The target is a Rho termination factor N-terminal domain-containing protein from Hyphomicrobiales.

Target sequence: MSRYTVEITNGTATDAQGTIGYDPPLRTFFLQGFPHPKTDECALWFGTFLEEFLTLESIIKTARAQGYEVRGLKREMILAMLNEAGPPHPPSLGERLGIVR

Starting nanobody, numbered sequentially along the chain: EVQLLESGGGLVQAGDSLRLSCAASGRTSSIYAMGWFRQAPGKEREFVAAIRWDIGLTYYADSVKGRFTISRDNAKNTVYLQMNSLKPEDTAIYYCAAIDGPRRSYYNDEDDYDYWGQGTQVTVSS

In silico complex, binder last:
Amino acid sequence: MSRYTVEITNGTATDAQGTIGYDPPLRTFFLQGFPHPKTDECALWFGTFLEEFLTLESIIKTARAQGYEVRGLKREMILAMLNEAGPPHPPSLGERLGIVR
Amino acid sequence: EVQLLESGGGLVQAGDSLRLSCAASGRTSSIYAMGWFRQAPGKEREFVAAIRWDIGLTYYADSVKGRFTISRDNAKNTVYLQMNSLKPEDTAIYYCAAIDGPRRSYYNDEDDYDYWGQGTQVTVSS
């Protein structure tokens, strides 16, 4: 399971310690943020249900529909998550993009 | 501390439609997902449909895809199962179930569901 730190805003507040990643057993991308100060339960936690988000686009789009914007998602993070999401999928996606040798 | 109240079961003919309802009460703010399972006589209970509460994503068993629709009414804390083109093979006790709080879970695994209704009988005659 890969995890990367991202910035998440809900329009009025920002969580600079948000997390995005991929969960191979559940075959889903996941996104966490805005932990409750007393319970530490995240107000934002997507991607914990089997096959909930099969693509990075789908979790980003769903987050936006709920009022959340993800910032700081770097190309290296994206490629690493896409590679993890696609085993034994050939590394051809990275090769086709010209990013992975 | 979540109670589930099912309604809408009954006897119908093949090809008919039926709508099941499941009203949640108690600590409903902790509900992460709701689903429907069914058990036919002499068979194990099987997954039918589930919905992720906040975001509304839906999941279906292959045997009901295209015929059944799960939905929710946020104002009533109620989930529905619209069952169209019913077949005799759909005859079963239908159970509503709920998952408490956000956690890694499998929508089709009954062991991941924390709360269960009493079940409602659906009988489809040929």

All structures and binding changes here are computed predictions, not measurements.

The first round is S105V in the binder's CDR3, and this variant is predicted to be a stronger binder than the starting design. Valine keeps serine's backbone hydrogen bonds to target T48 and L50 and still lies against F49, where a small nonpolar side chain probably suits the aromatic ring better. Elsewhere, binder R52 gains hydrogen bonds to target T48 and the W45 backbone, while binder I55 and I99 ease away from target T62 and F49, respectively. This variant becomes the template, the design on which further edits are made.

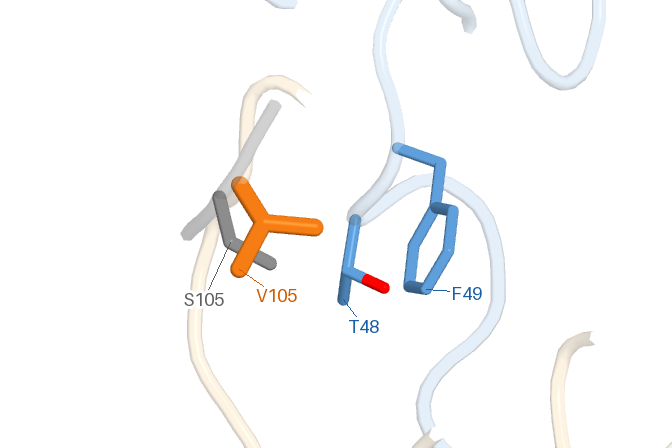
S105V by target T48 and F49, with the old binder laid onto the new pose; the old side chain is gray, the new one orange and the target blue. Throughout, dashed lines are the polar contacts of just the one model drawn; the discussion ignores those that don't recur across predictions.

Consider R52T in CDR2, which is predicted to worsen binding sharply. The arginine forms a salt bridge with target E52, hydrogen bonds to T48 and the W45 backbone, and rests against F49. The variant cannot be placed on the target reliably, plausibly because threonine has neither the charge nor the reach for this network.

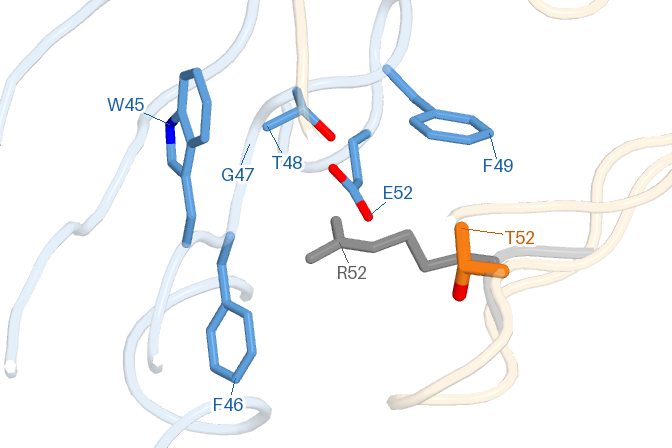
R52T near target W45, T48, F49 and E52, with the variant laid onto the earlier design's pose.

With Y106N in CDR3, the binder is expected to bind less tightly. Tyrosine covers target L26 and L50 and hydrogen bonds to the P25 backbone, whereas asparagine only grazes the leucines. Binder R104 also loses contact with target W45, and binder D109 loses its salt bridge to target R101. A short polar side chain seems a poor match for this hydrophobic patch.

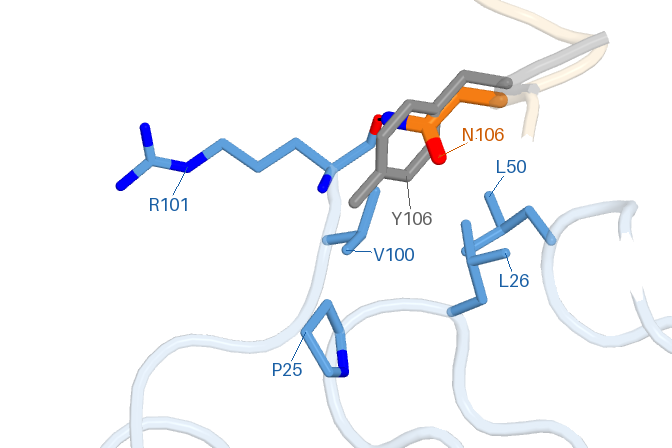
Y106N with target P25, L26, L50 and R101.

The next round evaluates N108R in CDR3, which hurts predicted binding. The asparagine only brushes target L50, and the arginine variant has no dependable pose. A long, positive side chain may be awkward near target R101, but the contacts do not establish a cause.

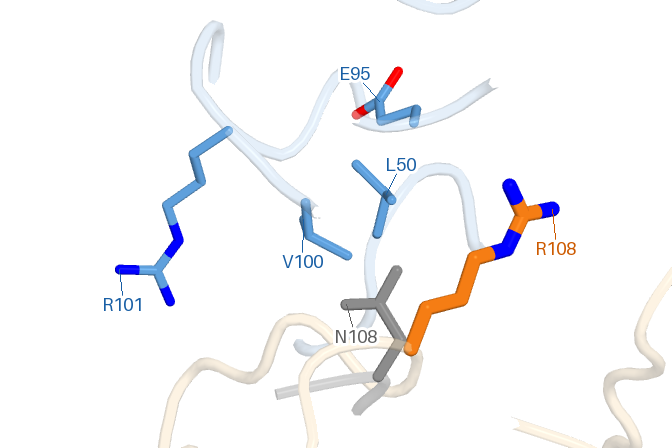
N108R with target L50, E95, V100 and R101.

I99Y, applied to the binder's CDR3, yields a much looser binder in the prediction. Isoleucine makes only glancing contact with target F49, and with tyrosine the complex is no longer modelled with confidence. So light a contact does not explain the loss, though the ring may disturb the packing of the loop.

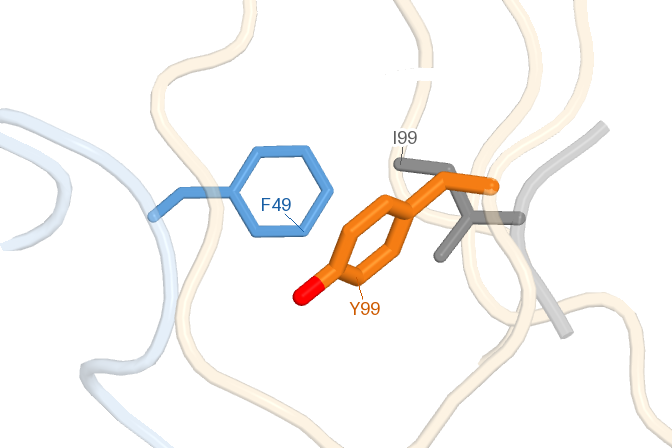
I99Y beside target F49.

The I99T variant, set against the template, is predicted to be a far weaker binder. It too lacks a reliable pose. Threonine is branched like isoleucine but smaller and polar, so excess bulk cannot account for both results. Despite its marginal contact with target F49, binder I99 may supply a hydrophobic shape that supports CDR3.

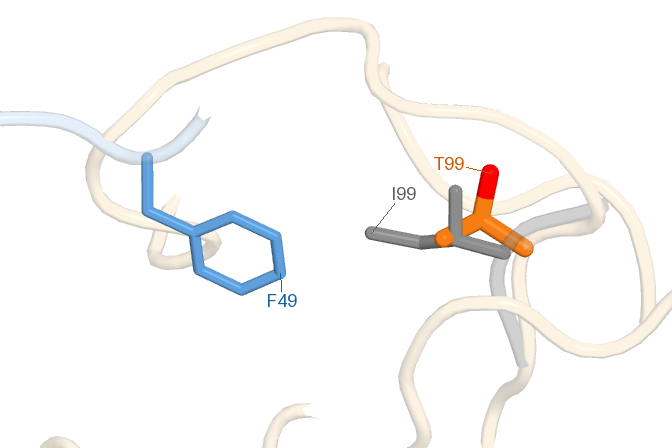
I99T beside target F49, with the variant laid onto the earlier design's pose.

Consider R52F in CDR2, which worsens predicted binding severely and leaves the binder's placement uncertain. Phenylalanine could in principle stack with target F49, but it cannot replace arginine's salt bridge to E52 or its hydrogen bonds to T48 and W45. As with threonine, the missing polar network is the likely cause.

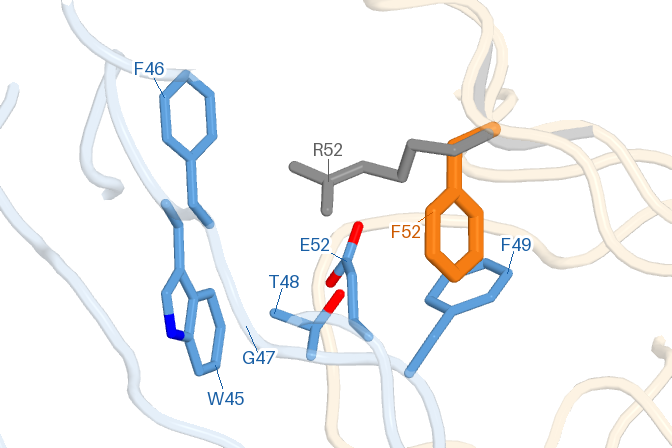
R52F near target W45, T48, F49 and E52, with the variant laid onto the earlier design's pose.

With Y107F in CDR3, the binder is expected to bind far less tightly. Tyrosine sits against target F49 and L50, and removing just its hydroxyl leaves no trustworthy pose. That hydroxyl has no hydrogen bond to the target in the template, so the contacts do not explain the drop. The position may simply need some polarity.

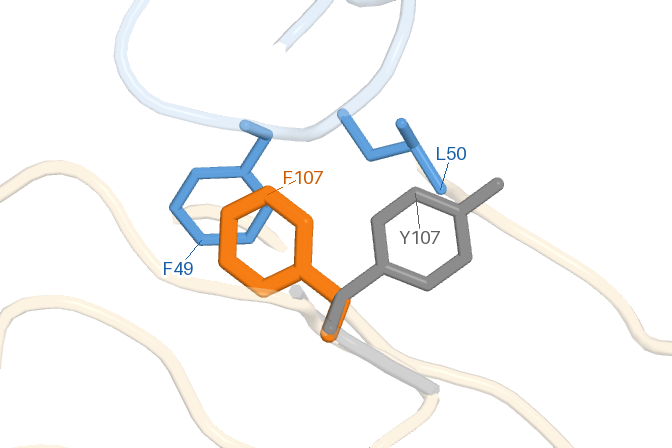
Y107F by target F49 and L50, with the variant laid onto the earlier design's pose.

Next comes V105L in CDR3, which badly hurts predicted binding. Valine nestles against target F49 while its backbone pairs with T48 and L50, and the leucine variant finds no convincing placement. Since serine and valine both fit, the longer side chain probably crowds a spot where the main chains must come close.

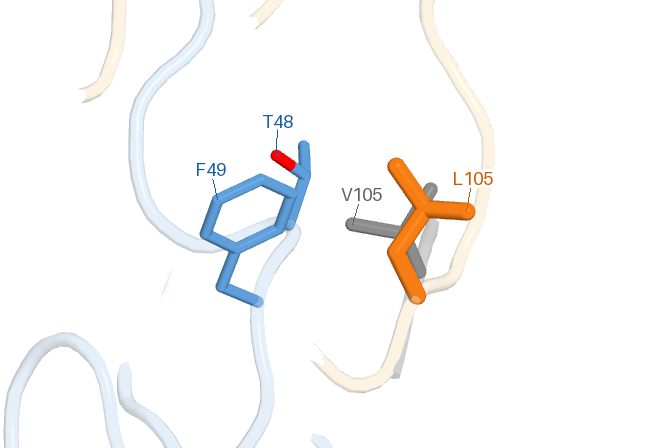
V105L with target T48 and F49.

Y107Q, applied to CDR3, yields a much tighter binder in the prediction. Glutamine keeps tyrosine's contacts with target F49 and L50 and adds a hydrogen bond to the L50 backbone. Its flexible stem can apparently lie along the hydrophobic surface while its amide reaches the main chain, which phenylalanine has no means of doing. The template now carries S105V and Y107Q.

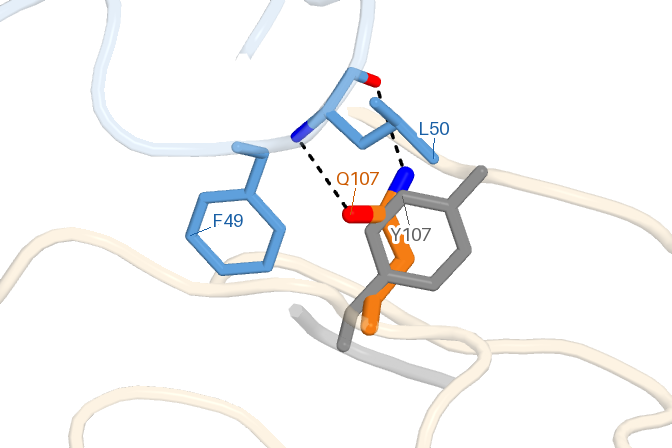
Y107Q with target F49 and L50.

The Y32M variant, edited in CDR1, is predicted to be roughly equivalent to the template. Tyrosine hydrogen bonds to target T48 and touches both T48 and F49, while methionine keeps only the F49 contact. This suggests that the hydrogen bond is dispensable when nonpolar contact with F49 remains. The template keeps Y32.

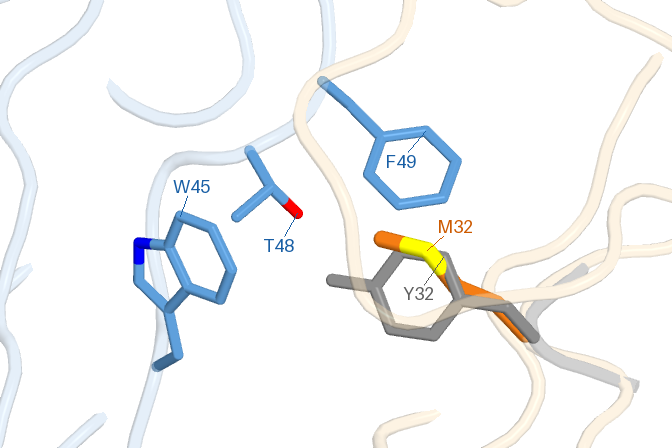
Y32M with target W45, T48 and F49.

Consider Y106L in CDR3, which leaves predicted binding about where it is. In the current template, tyrosine touches target P25, L26, L50 and R101 and hydrogen bonds to the P25 backbone. Leucine retains only the L50 contact. Taken with the asparagine result, this implies that hydrophobic cover of L50 matters more than the hydrogen bond. The edit is not carried forward.

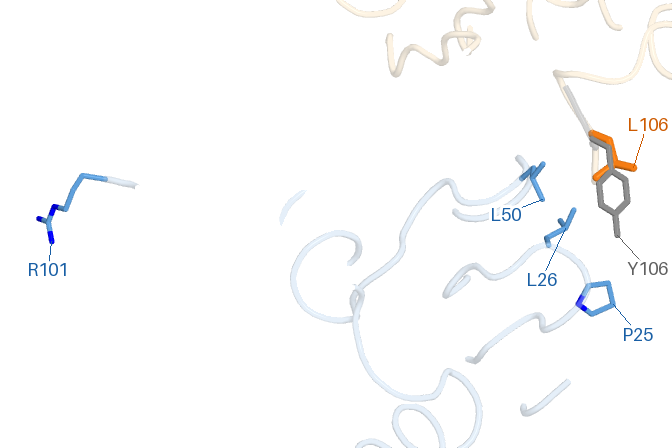
Y106L with target P25, L26, L50 and R101.

With I55Q in CDR2, the binder is expected to bind less tightly. Isoleucine lies against target F46 and Q66, and glutamine reaches only F46. Nearby, binder L57 loses touch with target F53, and binder Y59 no longer rests against target E52. A branched hydrophobic residue here seems to help seat the surrounding part of CDR2.

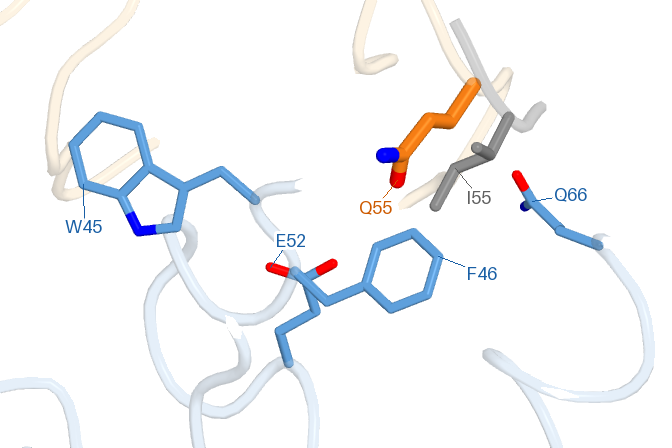
I55Q with target W45, F46, E52 and Q66.

The following round evaluates Y59F in CDR2, which helps predicted binding. Phenylalanine preserves the ring's contacts with target F49 and E52 but gives up tyrosine's hydrogen bond to E52. The contacts alone do not explain the gain, although the hydroxyl may add little when binder R52 already pairs with that glutamate. Y59F joins S105V and Y107Q in the template.

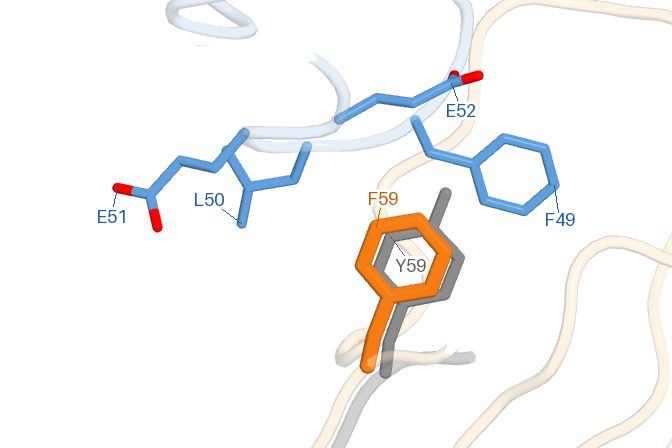
Y59F with target F49, L50, E51 and E52.

V105Y, applied to CDR3, yields a far looser binder in the prediction. Valine's backbone hydrogen bonds to target T48 and L50 and its contact with F49 give way to an unresolved pose. As with leucine, the likely problem is size, with a large ring keeping the main chains too far apart to pair.

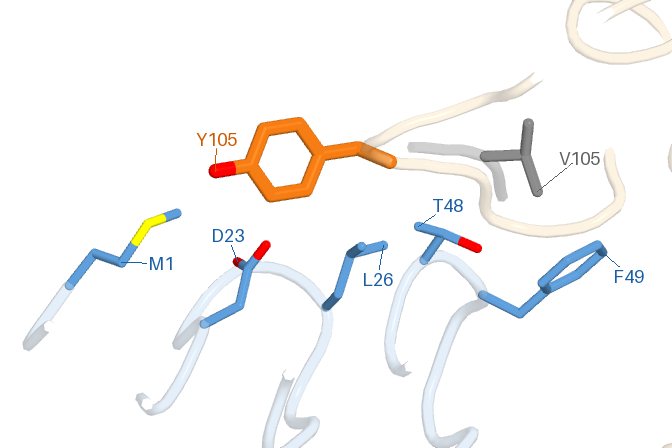
V105Y near target D23, L26, T48 and F49, with the variant laid onto the earlier design's pose.

The R103E variant, edited in CDR3, is predicted to be a much weaker binder than the template. Arginine only skims target W45 and T48, yet the glutamate variant cannot be positioned reliably. Those faint contacts do not account for the result. Reversing the charge may be unfavorable near acidic target residues such as D23, or may alter the loop's shape.

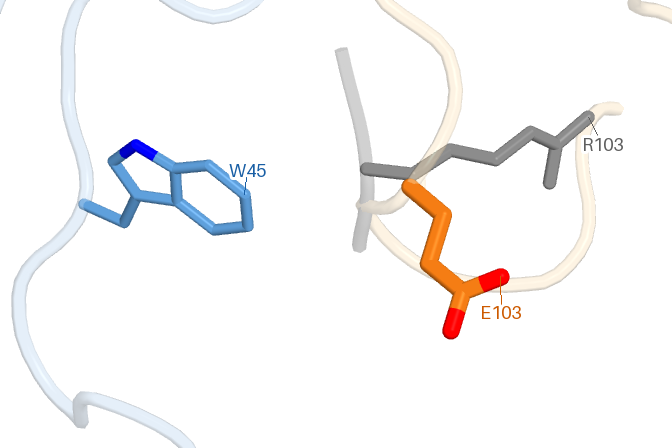
R103E by target W45, with the variant laid onto the earlier design's pose.

Consider R52F again, now on the template carrying Y107Q and Y59F, where it worsens predicted binding. Arginine bridges to target E52, hydrogen bonds to T48 and the W45 backbone, and lies against F46 and F49. The variant adopts a different pose, in which phenylalanine touches target A43 instead. The shift supports the idea that arginine fixes the binder's position on this site.

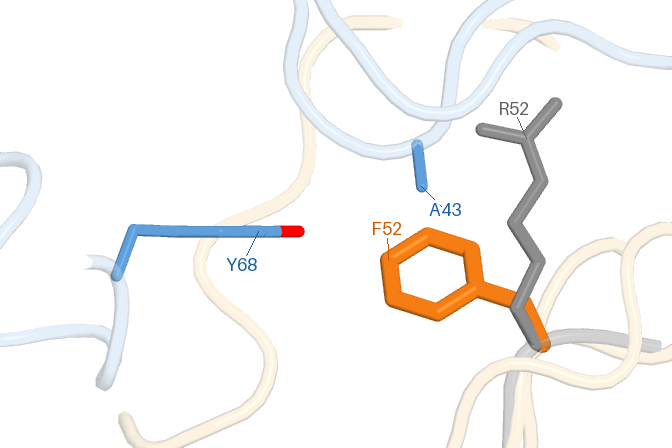
R52F near target A43 and Y68, with the old binder laid onto the new pose.

With Y106W in CDR3, the binder is expected to bind about as tightly as the template. Tryptophan keeps tyrosine's contacts with target L26 and L50 and extends to P25, while binder P102 gains contact with target W45. The extra surface brings no clear benefit, consistent with a position that accepts various sizeable hydrophobic residues. The template keeps Y106.

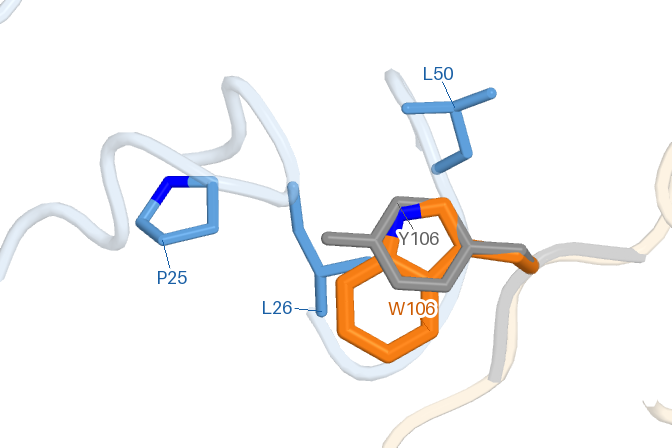
Y106W with target P25, L26 and L50.

The best design overall combines S105V, Y107Q and Y59F. It is predicted to bind far better than the starting nanobody, and its interface is modelled with confidence.

Final sequence: EVQLLESGGGLVQAGDSLRLSCAASGRTSSIYAMGWFRQAPGKEREFVAAIRWDIGLTFYADSVKGRFTISRDNAKNTVYLQMNSLKPEDTAIYYCAAIDGPRRVYQNDEDDYDYWGQGTQVTVSS

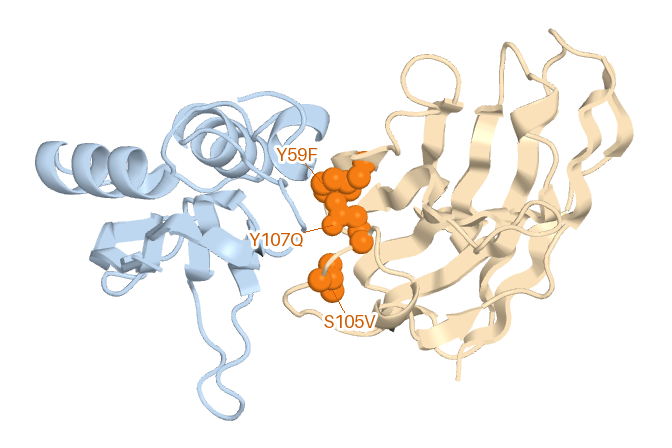
The whole final complex, with the target pale blue, the binder pale orange and the side chains that differ from the start as orange spheres.

The predictions favor a binder that surrounds target F49 with hydrophobic side chains and hydrogen bonds to the backbone around it. Binder position 52 calls for arginine, which links target W45, T48 and E52. Position 105 needs a small side chain, preferably valine, that allows backbone pairing with target T48 and L50. Glutamine is favored at 107, where it combines packing with a hydrogen bond to the L50 backbone.

Around this core, the predictions favor phenylalanine at binder position 59, isoleucine at 55 and a sizeable hydrophobic residue at 106, where tyrosine, leucine and tryptophan perform alike. Position 32 accepts tyrosine or methionine. Binder A33, L57 and R104, the last forming a salt bridge with target D23, also line the interface but remain untested.

The changes to avoid, by these predictions, are replacing binder R52, adding bulk at 105, using phenylalanine at 107 and putting polar amides at 55 or 106. Binder I99, R103 and N108 are also best kept: they make little contact with the target, yet every edit tried there lowers predicted binding.